The binder, an antibody Fv, covers a patch of a bacterial TusA family sulfurtransferase made up of a helix end, the loop that follows it, nearby strands and the C-terminal tail.

Target sequence: MADYFLDITDKMCPMTFVKTKLLLERMAHGETAEVRLRAGEPLENVPRSLREMGQEIIGTQQENEGIWRLIVRKITI

Starting design: VH: EVQLVQSGAEVKKPGESLKISCKGSGYTFTDYFIGWVRQMPGKGLEWMGIIAIKYSRTRYSPSFQGQVTISADKSITTAYLQWSSLKASDTAMYYCARSYSLRSLALGYWGQGTLVTVSS VL: DIVMTQTPLSSPVTLGQPASISCRSSQSLVHSNGNTYLSWLQQRPGQPPRLLIYKASNRASGVPDRFSGSGAGTDFTLKISRVEAEDVGVYYCMQDTQPPLTFGGGTKVEIK

Every structure and binding outcome here comes from prediction, and none has been measured. Numbering runs sequentially along each chain and follows no antibody scheme. Binder residues are marked heavy or light, and unmarked residues belong to the target.

At the start, light CDR1 lies along the target from Arg26 to Glu31. The heavy chain covers His29 and the tail from Ile75 to Ile77, and forms salt bridges to Asp3 and Glu56. Each design is made from and compared with the template, the best design so far.

## Design 1

The replacements are heavy R103K and S104H. Heavy Arg103 forms a salt bridge with Asp3 and rests against Gly30, while heavy Ser104 grazes His29. Predicted affinity is lower, and the template stays. The lysine keeps the salt bridge but loses Gly30, and the histidine adds no firm contact. Charge alone may not substitute for the broad guanidinium group.

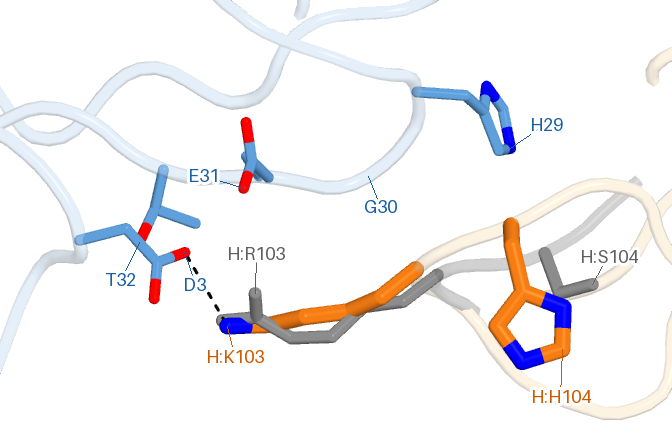
Heavy R103K and S104H with target Asp3, His29, Gly30 and Glu31, showing old side chains in gray, new ones in orange and target residues in blue. Throughout, dashed lines are the polar contacts of just the one model drawn; the description keeps to bonds found in a majority of the models.

## Design 2

Heavy R57K is paired with heavy L105Y. The arginine hydrogen-bonds to the backbone of Gly54 and Ile77, and the leucine lies against His29. The design is predicted to bind far worse and is dropped. It cannot be placed reliably on the target, so no contacts are available to explain the loss.

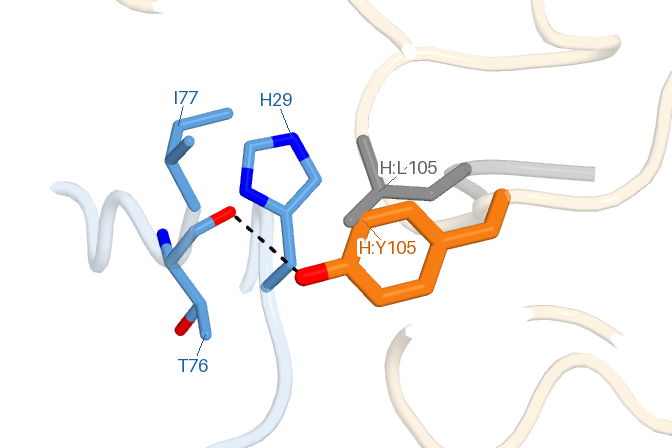
Heavy L105Y with target His29, Thr76 and Ile77.

## Design 3

Heavy R59S and light H31S shorten two side chains that hydrogen-bond to target backbone, the arginine at Thr76 and the histidine at Met27. The histidine also covers Met27 and Ala28. Predicted binding is greatly reduced, so the template stands. No dependable binding geometry emerges, though serine is plausibly too short to reach either partner.

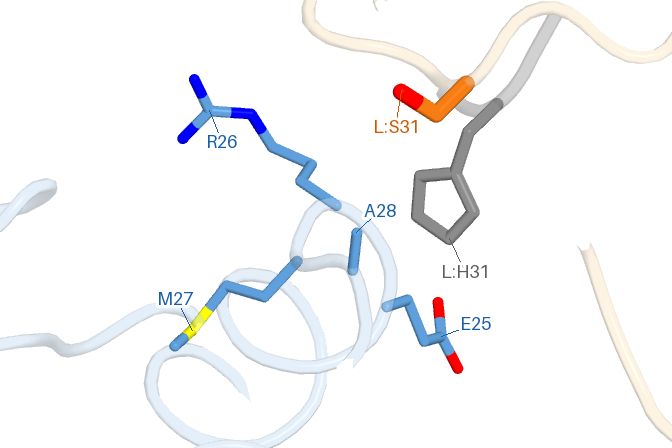
Light H31S, overlaid on the template's pose, with target Arg26, Met27 and Ala28.

## Design 4

Heavy K54Y and R57V replace the lysine that pairs with Glu56 and the arginine that bonds to the Gly54 and Ile77 backbone. This is a much poorer predicted binder and is set aside. Its position on the target is uncertain. Neither new side chain is charged, so leaving Glu56 without a partner is one possible cause.

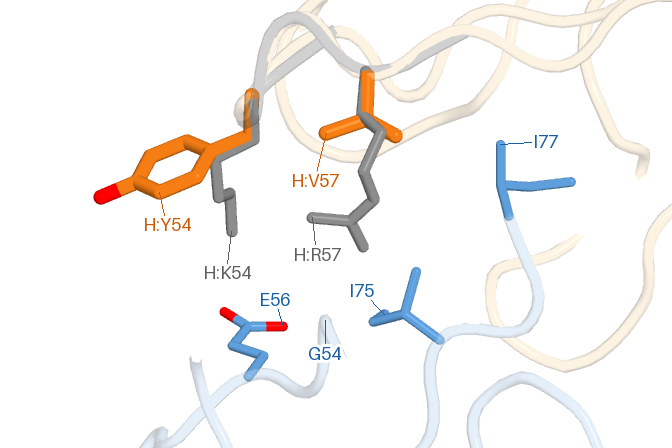
Heavy K54Y and R57V, overlaid on the template's pose, with target Gly54, Glu56, Ile75 and Ile77.

## Design 5

Heavy Y55L comes with heavy S99V. The tyrosine hydrogen-bonds to Glu56 and leans on Glu56 and Ile75, while the serine has no lasting target contact. Predicted affinity is higher, and this design becomes the template.

Heavy Leu55 keeps both packing contacts without the hydrogen bond, heavy Val99 still makes no steady contact, and heavy Arg103 loses its packing against Gly30. The contacts do not explain the gain. Leucine may fit better beside the nonpolar Ile75, or valine may steady heavy CDR3.

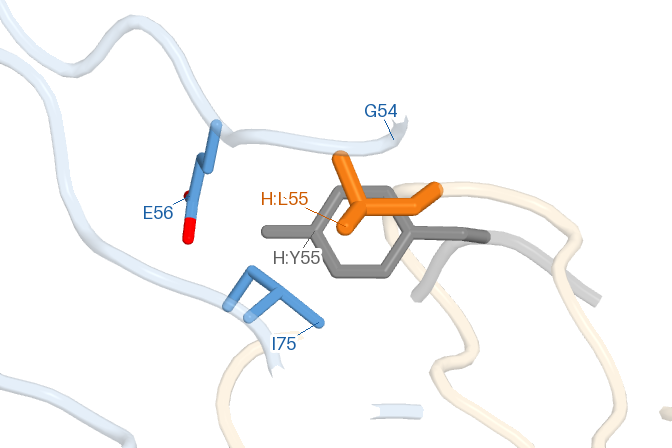
Heavy Y55L with target Gly54, Glu56 and Ile75.

## Design 6

This design carries heavy L102H and light N33T. The leucine brushes His29, Gly30 and Arg73, and the asparagine sits against Glu31 and hydrogen-bonds to it. The pair is expected to reduce affinity sharply and is not kept. Heavy His102 now lies against Arg73, while light Thr33 touches Glu31 without the bond. The shorter polar group probably cannot reach as the amide does.

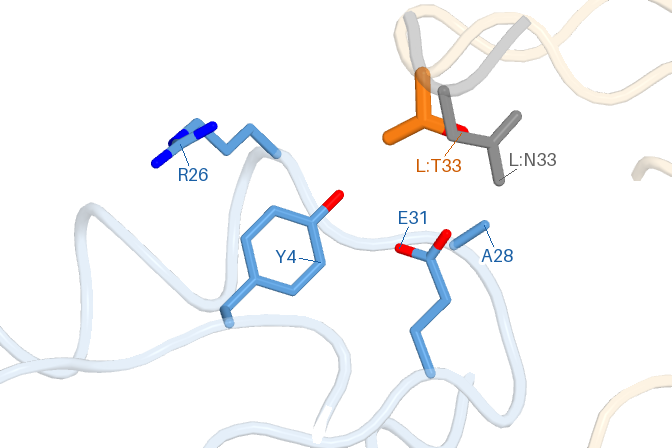
Light N33T with target Tyr4, Arg26, Ala28 and Glu31.

## Design 7

Heavy R103H and light H31L alter the arginine paired with Asp3 and the histidine covering Met27 and Ala28. Predicted affinity is far lower, and the template is retained. Heavy His103 bonds to the Gly30 backbone but gives up the salt bridge, and light Leu31 holds only Ala28. Histidine is probably too short and too weakly charged for Asp3, although either loss could matter.

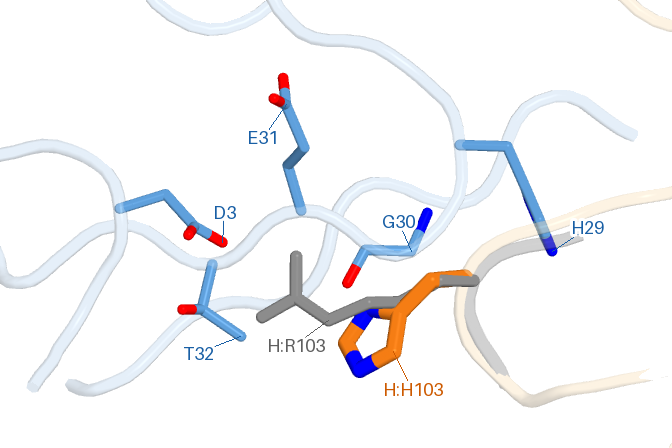
Heavy R103H with target Asp3, His29, Gly30 and Glu31.

## Design 8

The replacements are heavy L105I, at the leucine beside His29, and light N33S, at the asparagine bonded to Glu31. The design is predicted to bind much worse and is discarded. The isoleucine still meets His29, but the serine loses the hydrogen bond and only skims Tyr4, Arg26, Ala28 and Glu31. As in design 6, the missing Glu31 bond is the likelier cause.

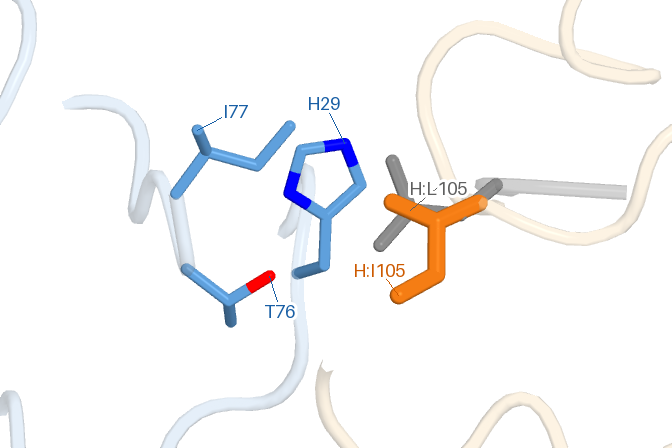
Heavy L105I with target His29, Thr76 and Ile77.

## Design 9

Heavy K54I and light N33Y change the partners of two target glutamates, Glu56 and Glu31 respectively. Predicted binding is strongly reduced, and neither replacement is kept. The modelled complex is too uncertain to read. Isoleucine cannot form a salt bridge, and tyrosine may be too long for the asparagine's place.

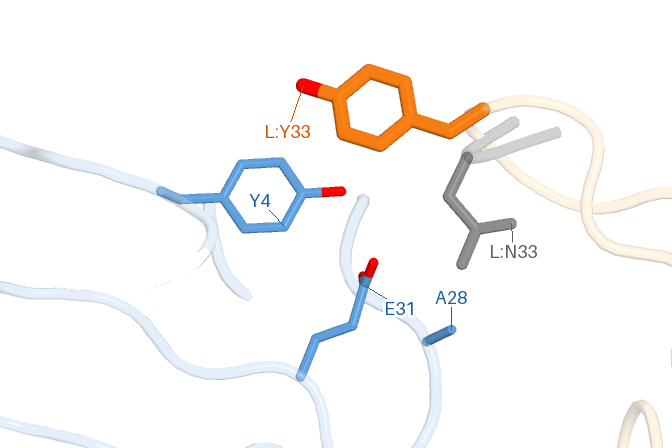
Light N33Y, overlaid on the template's pose, with target Tyr4, Ala28 and Glu31.

## Design 10

Heavy K54Y now accompanies light P99L. The lysine pairs with Glu56, and the proline lightly touches Thr76 and Ile77. The result is a far poorer predicted binder with no reliable placement, so the template stays. Designs 4, 9 and 10 all remove heavy Lys54 and behave alike, which suggests that its salt bridge matters, though none isolates it.

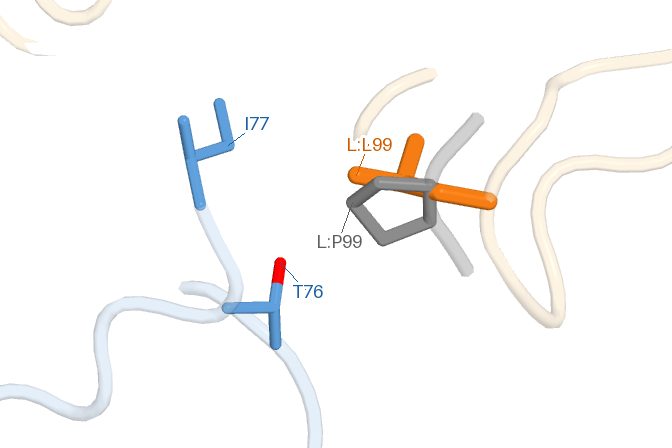
Light P99L with target Thr76 and Ile77.

## Design 11

Heavy F33A and R57I replace the ring lying against His29, Ile75 and Ile77 and the arginine bonded to the Gly54 and Ile77 backbone. Predicted binding is essentially unchanged, and the template is kept.

Heavy Ala33 only grazes Ile77, and heavy Ile57 rests on Gly54 without hydrogen bonds. Heavy Ala52 and heavy Leu55 lose Ile77 and Ile75 respectively. Meanwhile heavy Arg103 regains Gly30, and heavy Lys54 settles against Glu56, though near the like-charged Arg73. These gains may offset the losses, or the two original side chains may contribute less than their contacts imply.

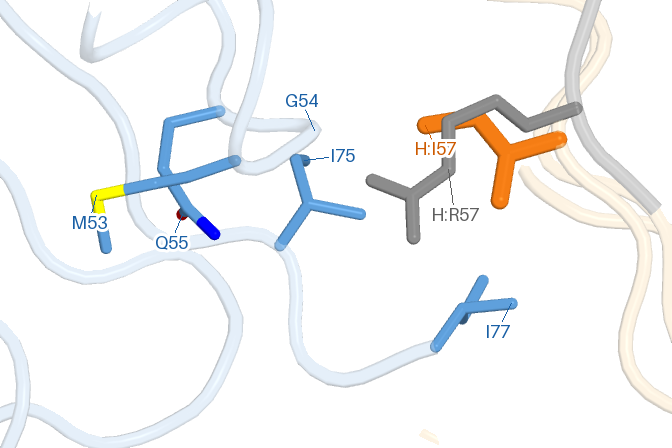
Heavy R57I with target Met53, Gly54, Ile75 and Ile77.

## Design 12

Light S32L and T36K both fall in CDR1. The serine just reaches Arg26, and the threonine makes no steady contact. Predicted binding is improved, making this the new template. Light Leu32 lies against Arg26, and neighbouring light His31 gains a hydrogen bond to that residue's backbone. Leucine likely suits the aliphatic stretch of the arginine. Light Lys36 has no lasting contact, but an indirect contribution is possible.

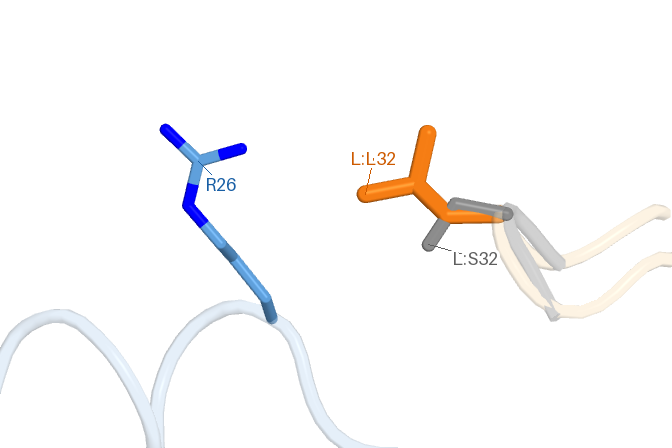
Light S32L with target Arg26.

## Design 13

Heavy L102K is combined with light P99Y. The leucine skims His29, Gly30 and Arg73, and the proline now rests on Ile77. The design is predicted to bind worse and is not carried forward.

Light Tyr99 covers Thr76 and Ile77 and bonds to the Thr76 backbone, while heavy CDR2 gains some contacts and loses others. Heavy Lys102 presses against Arg73, so repulsion between the positive charges may outweigh anything the tyrosine adds.

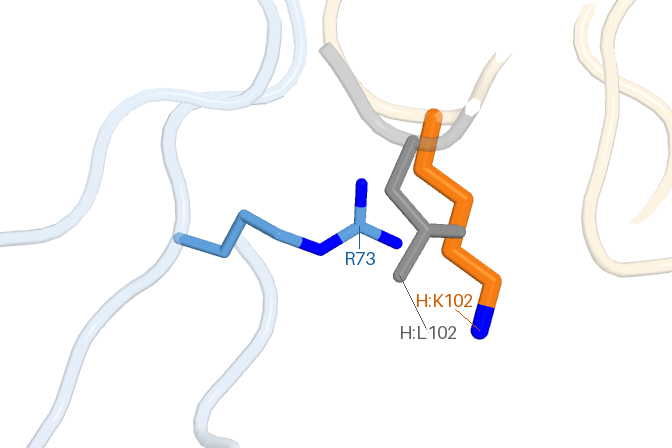
Heavy L102K with target Arg73.

## Design 14

The replacements are heavy A106E and light H31Y. The alanine has no steady contact, whereas the histidine bonds to the backbone of Arg26 and Ala28 and covers Met27 and Ala28. Predicted affinity is much lower, and the template holds.

Light Tyr31 keeps the packing but neither bond, and heavy Glu106 finds no partner. Light Leu32 gains Tyr4, but the heavy chain loses the Glu56 salt bridge and packing against Glu56 and Ile75. The larger ring or the added charge may shift the binder on the target.

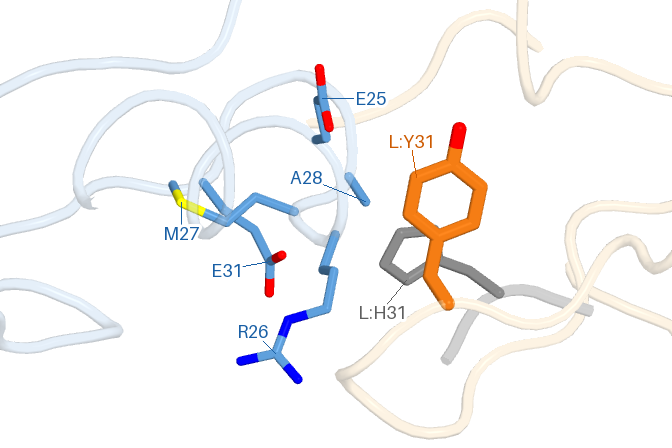
Light H31Y with target Arg26, Met27, Ala28 and Glu31.

## Design 15

Light T97F and P99Y both sit in CDR3, where the threonine has no lasting target contact and the proline touches Ile77. Together they are expected to enhance affinity, and the design becomes the template.

Light Tyr99 again covers Thr76 and Ile77 and bonds to the Thr76 backbone. Heavy Arg57 trades its Gly54 backbone bond for bonds to the Glu52 and Met53 backbone, heavy Leu55 moves from Glu56 to Gly54, and heavy Ile50 leaves Ile77. The contrast with design 13 suggests that the tyrosine suits the tail and that heavy Lys102 is the liability there. Light Phe97 makes no steady contact but could help by shaping the loop.

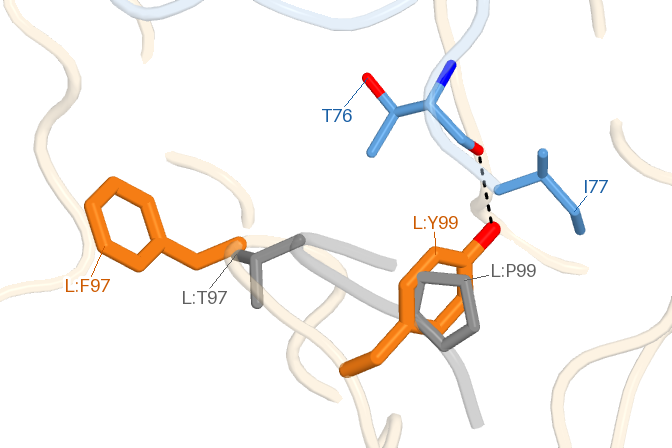
Light T97F and P99Y with target Thr76 and Ile77.

## Design 16

Heavy T58F and R103Y replace a threonine that grazes Ile77 and the arginine that engages Asp3 and Gly30. This design is predicted to bind far worse and is dropped. Heavy Phe58 stays peripheral, and heavy Tyr103 keeps Gly30 without the salt bridge. Heavy Leu102 gains Arg73, while light Leu32 loses Arg26. As in design 7, the unpaired Asp3 is a likely contributor.

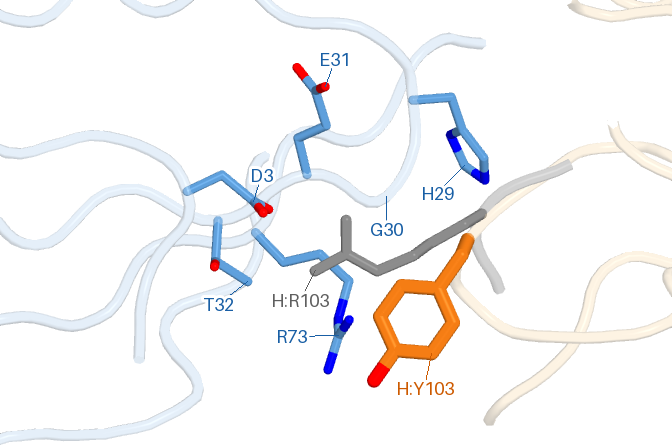
Heavy R103Y with target Asp3, His29, Gly30 and Arg73.

## Design 17

Heavy R59E comes with light Y37W. The arginine lies against Ile77 and bonds to its backbone, and the tyrosine brushes Ala28. Predicted binding is greatly reduced, leaving the template in place. There is no trustworthy pose to inspect. Glutamate might be repelled by the terminal carboxylate of Ile77, or tryptophan might crowd the target loop.

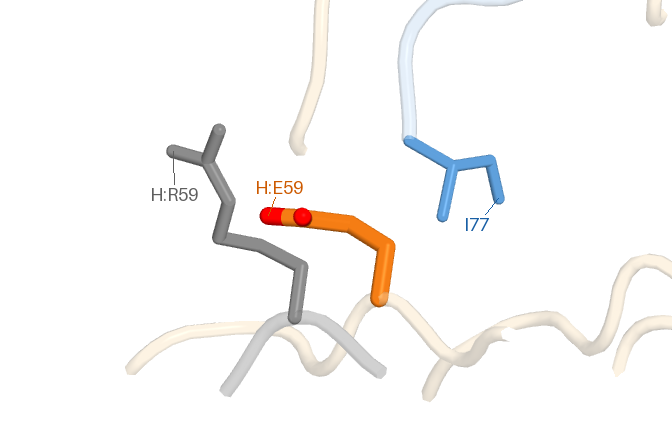
Heavy R59E with target Ile77.

## The resulting design

Design 15 is the best overall, carrying heavy Y55L and S99V with light S32L, T36K, T97F and P99Y. It is predicted to bind far better than the start, and its interface is modelled with confidence.

Final sequence: VH: EVQLVQSGAEVKKPGESLKISCKGSGYTFTDYFIGWVRQMPGKGLEWMGIIAIKLSRTRYSPSFQGQVTISADKSITTAYLQWSSLKASDTAMYYCARVYSLRSLALGYWGQGTLVTVSS VL: DIVMTQTPLSSPVTLGQPASISCRSSQSLVHLNGNKYLSWLQQRPGQPPRLLIYKASNRASGVPDRFSGSGAGTDFTLKISRVEAEDVGVYYCMQDFQYPLTFGGGTKVEIK

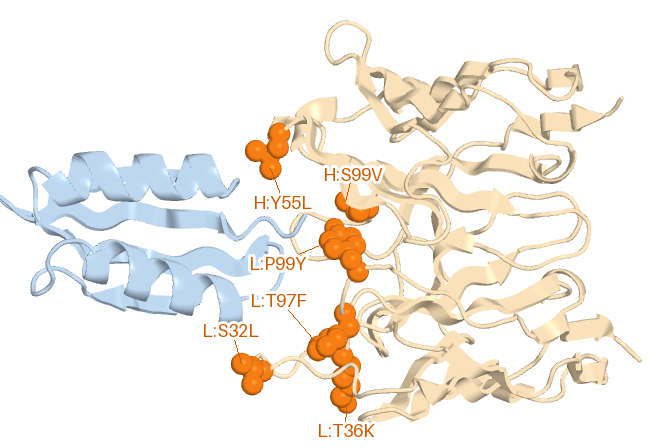
The whole final complex, with the target in pale blue, the binder in pale orange and side chains that differ from the start as orange spheres.

## What the predictions favor

Because replacements come in pairs, each position's role is an inference. The predictions favor positive partners for two target acids, heavy Lys54 for Glu56 and heavy Arg103 for Asp3. Along the helix end and loop they favor well-fitted hydrogen-bonding groups, light His31 for the Arg26 backbone and light Asn33 for Glu31. Nonpolar side chains flank these, light Leu32 against Arg26 and heavy Leu105 against His29.

At the tail, the favored residues both pack and bond to backbone: light Tyr99 at Thr76 and heavy Arg59 at Ile77. Leucine suffices at heavy 55, and heavy Phe33 and Arg57 can be exchanged together for smaller nonpolar residues at little predicted cost.

The predictions argue against removing either salt bridge, resizing light His31 or Asn33, putting a positive charge at heavy 102 beside Arg73, or making heavy 59 short or acidic.